# Antibody Fv variants against a Streptomyces anti-sigma-factor antagonist

The target was an anti-sigma-factor antagonist from Streptomyces.

Target sequence: MISAVPSPDDAEPPAAVPVVAEFERSGCWVVQAQGALDSDTVDPLYLAMWQAAACHDVVVLDAGAVTFGDSSFLGLLIQVHQQTRLRIAAPGTALRRLFSMAGVDAVLECHPTLEEALAAPR

Starting Fv, numbered sequentially along each chain: VH: QVQLVQSGAEVKKPGASVKVSCKASGYTFTDYTIHWVRQAPGQGLEWMGQINIKHDLISYHQNFKDRVTMTRDTSISTAYMELSRLRSDDTAVYYCARAGSNPKYGFFADIWGQGTTVTVSS VL: DIVMSQSPSSLSASVGDRVTITCKSSQSLLISHNKKYALAWYQQKPGKSPKLLIYWASTRESGVPDRFSGSGSGTDFTLTISSLQPEDFATYYCQQNLVGFTFGQGTKLEIK

Predicted structure:
Amino acid sequence: MISAVPSPDDAEPPAAVPVVAEFERSGCWVVQAQGALDSDTVDPLYLAMWQAAACHDVVVLDAGAVTFGDSSFLGLLIQVHQQTRLRIAAPGTALRRLFSMAGVDAVLECHPTLEEALAAPR
Amino acid sequence: QVQLVQSGAEVKKPGASVKVSCKASGYTFTDYTIHWVRQAPGQGLEWMGQINIKHDLISYHQNFKDRVTMTRDTSISTAYMELSRLRSDDTAVYYCARAGSNPKYGFFADIWGQGTTVTVSS
Amino acid sequence: DIVMSQSPSSLSASVGDRVTITCKSSQSLLISHNKKYALAWYQQKPGKSPKLLIYWASTRESGVPDRFSGSGSGTDFTLTISSLQPEDFATYYCQQNLVGFTFGQGTKLEIK
Repeated sequence: MISAVPSPDDAEPPAAVPVVAEFERSGCWVVQAQGALDSDTVDPLYLAMWQAAACHDVVVLDAGAVTFGDSSFLGLLIQVHQQTRLRIAAPGTALRRLFSMAGVDAVLECHPTLEEALAAPR
Repeated sequence: QVQLVQSGAEVKKPGASVKVSCKASGYTFTDYTIHWVRQAPGQGLEWMGQINIKHDLISYHQNFKDRVTMTRDTSISTAYMELSRLRSDDTAVYYCARAGSNPKYGFFADIWGQGTTVTVSS
Repeated sequence: DIVMSQSPSSLSASVGDRVTITCKSSQSLLISHNKKYALAWYQQKPGKSPKLLIYWASTRESGVPDRFSGSGSGTDFTLTISSLQPEDFATYYCQQNLVGFTFGQGTKLEIK
């Protein structure tokens, strides 16, 4: 009896997985996040971002698929911002509202697209 | 051993500037963040800001943002804090302190300089 | 800013006493990944630099006597000195290190 091995095309991340992918591009380390990010879900992103900060000079959070963030998510971003060069790519309306309400929209470096974040000067 | 040695006491007139140095020894200077904290006579500790030495990333407290400059010279393992447009209420002891740059090692200040007394009087 | 409130502002006690100092933050200091709190306690004697006593709310720094202990969670934290010694008369500060540093206003511990 031969058991089927799933093909790579069948292996997509679970809908609840906060970190979709990580990769190097244009001299930056990109962490792609998704979904609602709060105290119950933020831990994988916390690990990925702090490991990226330890290993890379520029970290880009691709936030294009992030639908919600709370104070745990915001605290993570502020902490990483203080210790490495952090860029936020493609934050949606919910995140832009969070940043504005917290008074950090002038502190965090936000770019409308991933490509703009990757192209930004150091 | 691990230590931070600060420059000597300063007496300044209102409107002048002061630059305090903080020389590190006994550890890898670029692995840590340097914080600046002041203490007015009879008062508590007031955080002024921090500099991540490896990345040259600076976060100033809002109250000092317009008057303080934090720099470092990695070739001589020295951090600097310059406070401009001095007022009489800037009279204080100014401390530098080392802290971790990653939550794995923590952000608490485990090593402090001896303090630099700055007196601002007419 | 995360506001840090210490209580009491000052305390008189005798050698051998058990003393408790409290600290409250305006928001949770939990680091969700490692389940530790970004809170430290410092001791400062007159004319000296602050000295780290406790980090991550409950871990003693190397060389700190066993009579010092820290506890608490979320927003409420406590420093306890189980049997006060003559060298323990100092000012004690709590400090959050989640976002920058914020110090409590200090607690001056005086000999009675």

All structures and changes in binding described here were predicted by computation, and none was measured.

## CDR-H2 around target Q83 and D57

The first variant carried VH N52Y. The original asparagine rested against target Q83 and hydrogen-bonded to both its backbone and its side chain. Predicted affinity was far lower, and the starting design remained the current lead. The variant could not be placed reliably on the target. A tyrosine ring was probably too large to reproduce the short amide's hydrogen bonds.

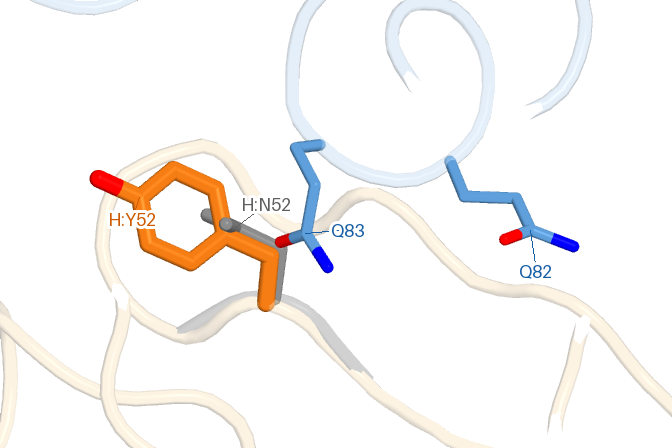
VH N52Y, overlaid on the earlier design's pose, with the old side chain in gray, the new one in orange, and target Q82 and Q83 in blue. Only one of the repeated predictions is pictured each time, with dashes for its possible hydrogen bonds; some don't hold up in repeat predictions, and the text doesn't count them.

VH H55R replaced a histidine that lay against target D57 and T84. Predicted affinity rose, and this variant became the current lead. The arginine kept both contacts, formed a salt bridge with D57, and hydrogen-bonded to the backbone of target A53, H56 and Q83. Elsewhere, VH Q50 came into contact with target Q82. The gain likely came from the long, positively charged side chain, which can pair with a carboxylate while donating hydrogen bonds to nearby carbonyls.

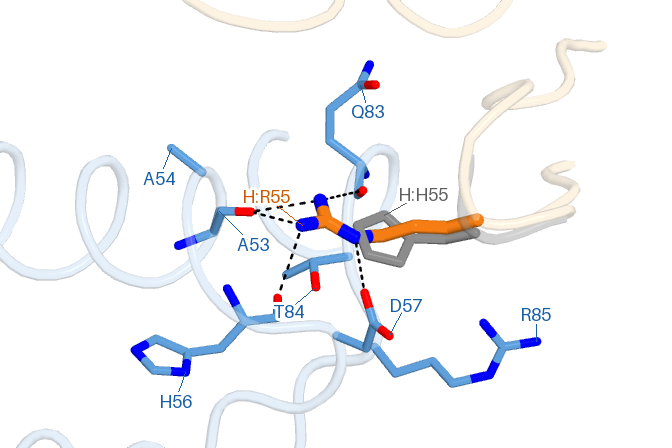
VH H55R with target A53, H56, D57, Q83 and T84.

## CDR-L3 near target Q82

VL G100F put an aromatic ring on a glycine that only grazed target Q82. The variant had lower predicted affinity than the current lead and was set aside. The phenylalanine packed against target I78, H81 and V107, but the Fv shifted. VH Q50 and N52 gained hydrogen bonds to target Q82, while the bonds from VH T33 to target Q83 and from VH N52 to that residue's backbone were lost. VH R55 traded packing against target T84 for Q83. This disturbance may have cost more than the ring contributed.

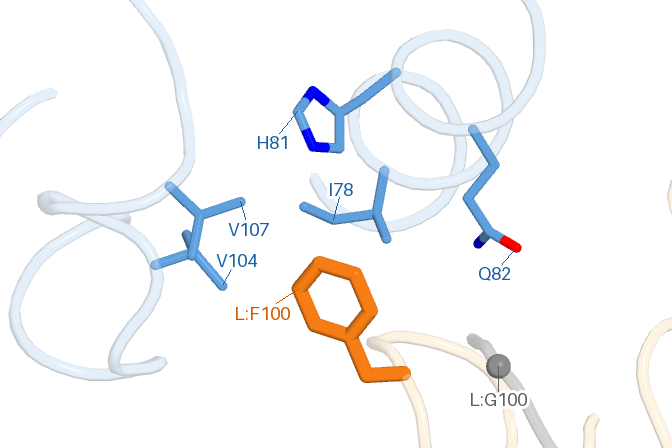
VL G100F with target I78, H81, Q82, V104 and V107.

## The VH loops at target Y46, W50 and Q83

In CDR-H3, VH P103D replaced a proline that sat against the rings of target Y46 and W50. Predicted affinity fell sharply, so the proline stayed. No dependable complex emerged, plausibly because a carboxylate is costly to remove from water and found no compensating charge on this aromatic surface.

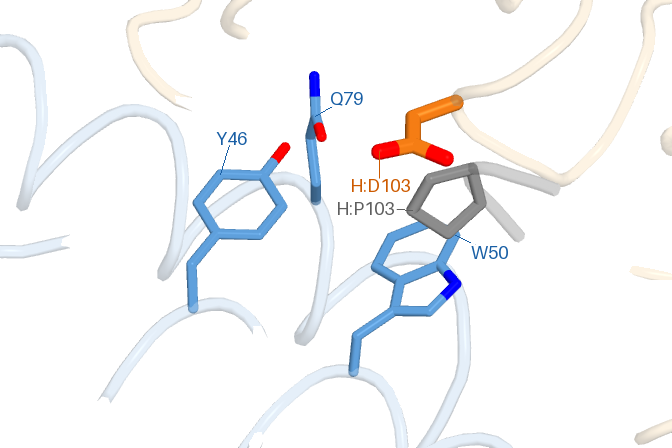
VH P103D with target Y46, W50 and Q79.

VH S101N altered a serine in the same loop that made only marginal contact with target W50 and Q83. Predicted affinity was essentially unchanged, and the mutation was not kept. The asparagine did pack against Q83, but this contact apparently added little.

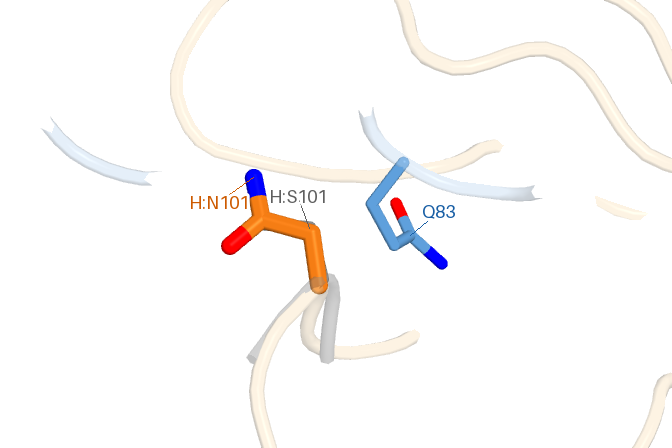
VH S101N with target Q83.

VH N52T returned to the CDR-H2 asparagine that hydrogen-bonded to the backbone and side chain of target Q83. The result was a much lower predicted affinity, and the current lead stood. The binding pose was uncertain. Threonine is polar, but it is shorter, branched and lacks the amide. Together with the tyrosine result, this suggested that the site depended on asparagine's particular geometry.

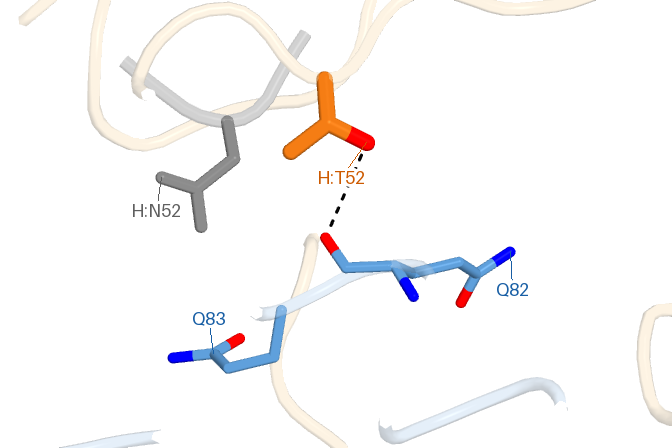
VH N52T with target Q82 and Q83.

With VH P103Q, a neutral, flexible side chain replaced the proline beside target Y46 and W50. Predicted affinity dropped far below that of the current lead, which was retained. The model gave no trustworthy placement. Because glutamine is uncharged, charge alone seemed unlikely to explain the losses at this position.

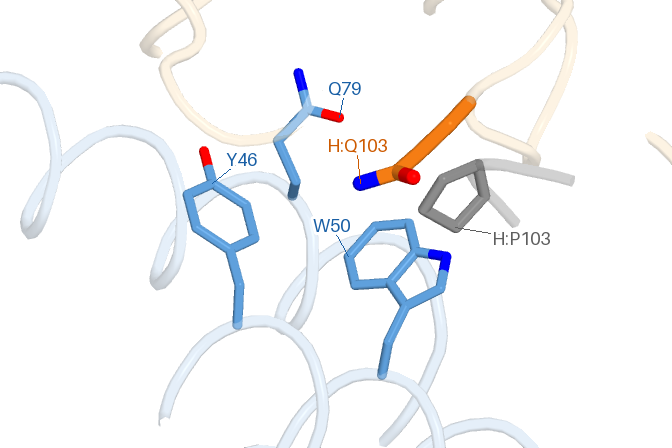
VH P103Q with target Y46, W50 and Q79.

VH P103S exchanged the same proline, with its contacts to target Y46 and W50, for a small polar residue. This variant was also dropped, with far lower predicted affinity and no reliable pose. Serine should have been small enough to fit, so the likelier cause was the loss of proline's nonpolar ring or its restraint on the loop.

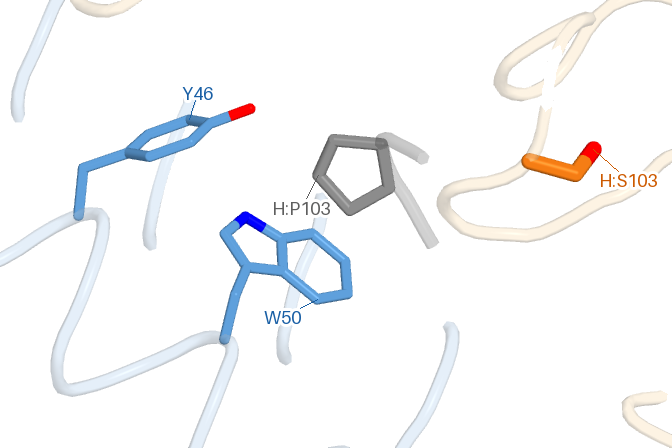
VH P103S, overlaid on the earlier design's pose, with target Y46 and W50.

## CDR-L3 and CDR-H3 along the target helices

VL L98Y changed a CDR-L3 leucine that engaged target Q79 through a hydrogen bond from its own backbone. Predicted affinity was higher, and the mutation joined VH H55R in the current lead. The tyrosine preserved that bond and packed against target G75, although contacts from VH L57 to target Q83 and from VH N102 to target W50 disappeared. Glycine leaves an open patch on a helix, which the flat ring probably covered better than leucine could.

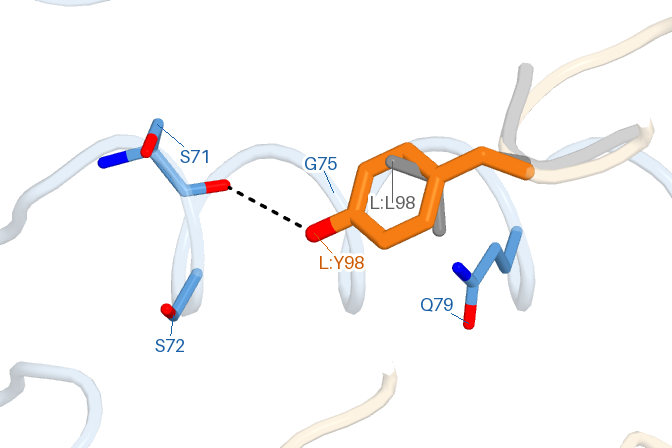
VL L98Y with target S71, S72, G75 and Q79.

VH P103V substituted a small hydrophobic residue for the proline touching target Y46 and W50. A large loss in predicted affinity followed, leaving the current lead in place. Again the complex could not be modelled with confidence. Valine resembles proline in size and nonpolar character, so the ring's shape or its hold on the backbone appeared to be what mattered.

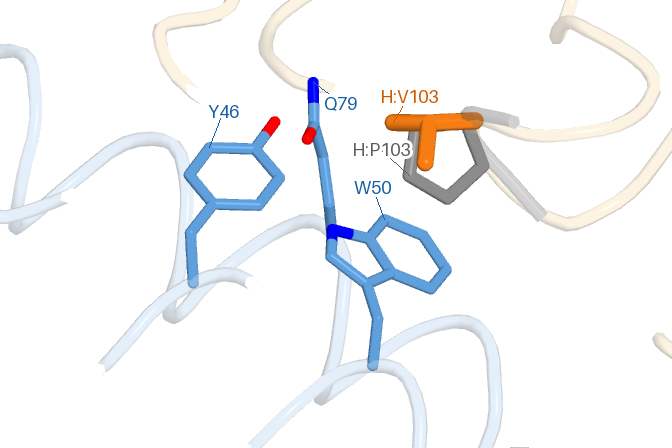
VH P103V with target Y46, W50 and Q79.

VL G100F was then made in the current lead, where the glycine's backbone hydrogen-bonded to target Q82. This time predicted affinity went up, and the variant became the current lead. The phenylalanine kept the backbone bond and packed against target I78 and Q82. VH Q50 gained hydrogen bonds to the backbone and side chain of Q82, and VH R55 gained packing against target D57, while VL S32 lost its hydrogen bond to target D43.

The two backgrounds in which this mutation was tried differed only by VL L98Y. The tyrosine may have positioned CDR-L3 so that the added ring fitted without displacing the Fv. A mutation rejected in one background can therefore merit another test once a neighbor has changed.

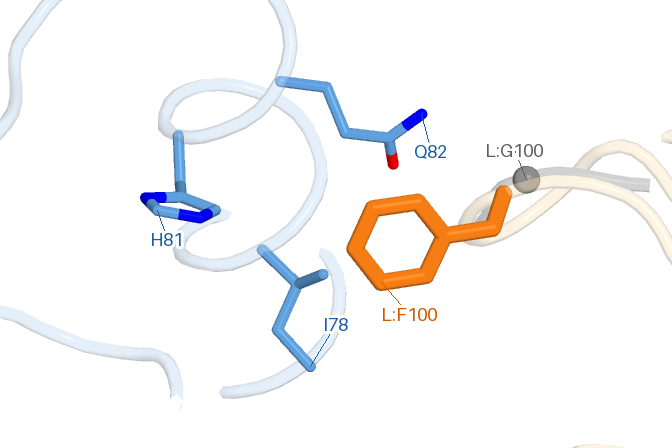
VL G100F with target I78, H81 and Q82.

## CDR-H2 at target D57

VH R55E reversed the charge of the arginine that formed a salt bridge with target D57 and hydrogen-bonded to target T84 and the backbone of A53, H56 and Q83. Predicted affinity was far lower, and the arginine stayed. No convincing pose was found. Glutamate would be expected to repel D57, and it cannot donate hydrogen bonds to carbonyls.

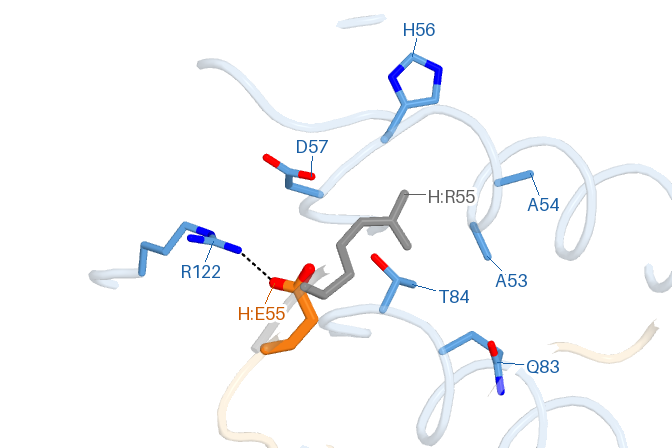
VH R55E with target A53, H56, D57, Q83 and T84.

VH R55L placed a nonpolar side chain in the same network around target D57. It too lowered predicted affinity greatly and was discarded, with the pose unresolved. Leucine brings no charge repulsion, so losing the arginine's salt bridge and hydrogen bonds was probably damaging in itself.

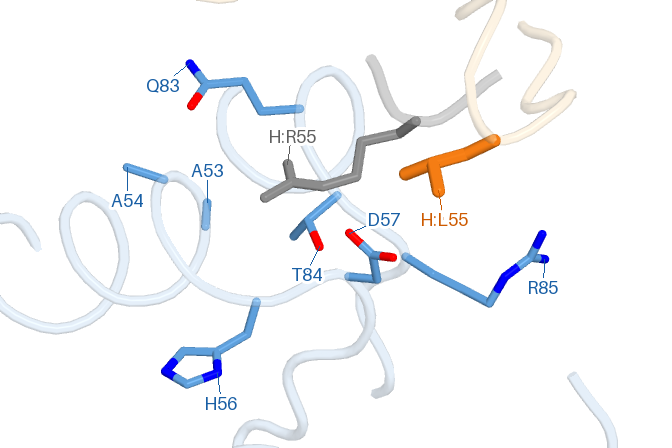
VH R55L with target A53, H56, D57, Q83 and T84.

## CDR-L3 at target G75 and Q79

VL Y98H replaced the tyrosine that covered target G75 and bonded through its backbone to target Q79. Predicted affinity declined steeply, and the current lead was unchanged. The histidine only brushed target S71, G75 and Q79. Hydrogen bonds were also lost from VH T33 to target Q83, from VH R55 to target T84, and from the VL F100 backbone to target Q82. The smaller, more polar ring may have seated the loop poorly and loosened the wider interface.

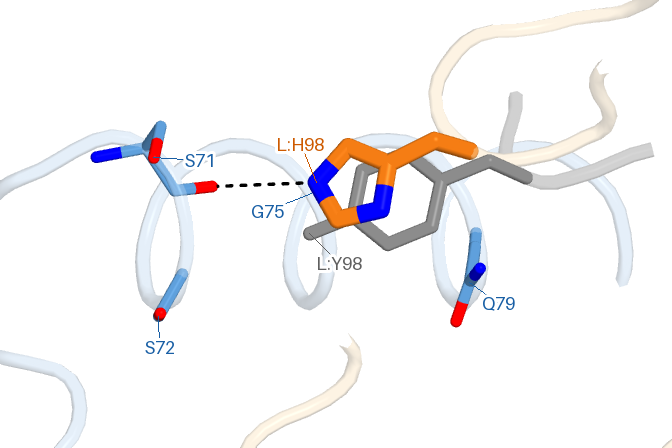
VL Y98H with target S71, S72, G75 and Q79.

## The whole interface

The best design combined VH H55R with VL L98Y/G100F. Its predicted affinity was far higher than that of the start, and its interface was modelled with confidence.

Final sequence: VH: QVQLVQSGAEVKKPGASVKVSCKASGYTFTDYTIHWVRQAPGQGLEWMGQINIKRDLISYHQNFKDRVTMTRDTSISTAYMELSRLRSDDTAVYYCARAGSNPKYGFFADIWGQGTTVTVSS VL: DIVMSQSPSSLSASVGDRVTITCKSSQSLLISHNKKYALAWYQQKPGKSPKLLIYWASTRESGVPDRFSGSGSGTDFTLTISSLQPEDFATYYCQQNYVFFTFGQGTKLEIK

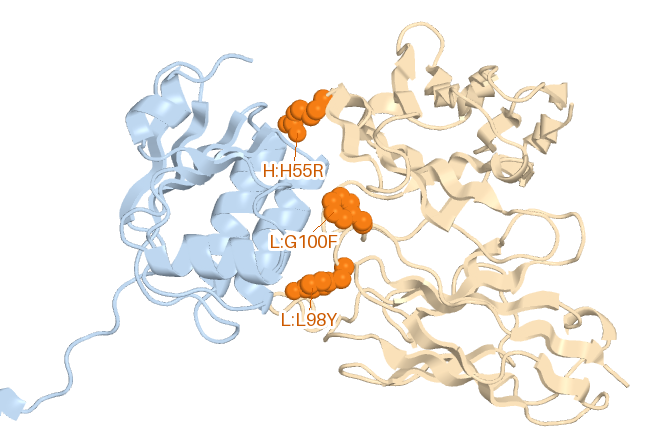
The final complex, with the target in pale blue, the binder in pale orange, and the side chains that differ from the start as orange spheres.

On VH, the predictions favored asparagine at 52 for hydrogen bonds to target Q83, arginine at 55 for target D57 and the nearby backbone, and proline at 103 against target Y46 and W50. On VL, they favored tyrosine at 98 over target G75 and, with that tyrosine present, phenylalanine at 100 against target I78 and Q82.

They disfavored tyrosine or threonine at VH 52, an acidic or nonpolar residue at VH 55, every replacement tried for VH P103, histidine at VL 98, and phenylalanine at VL 100 while VL 98 was still leucine.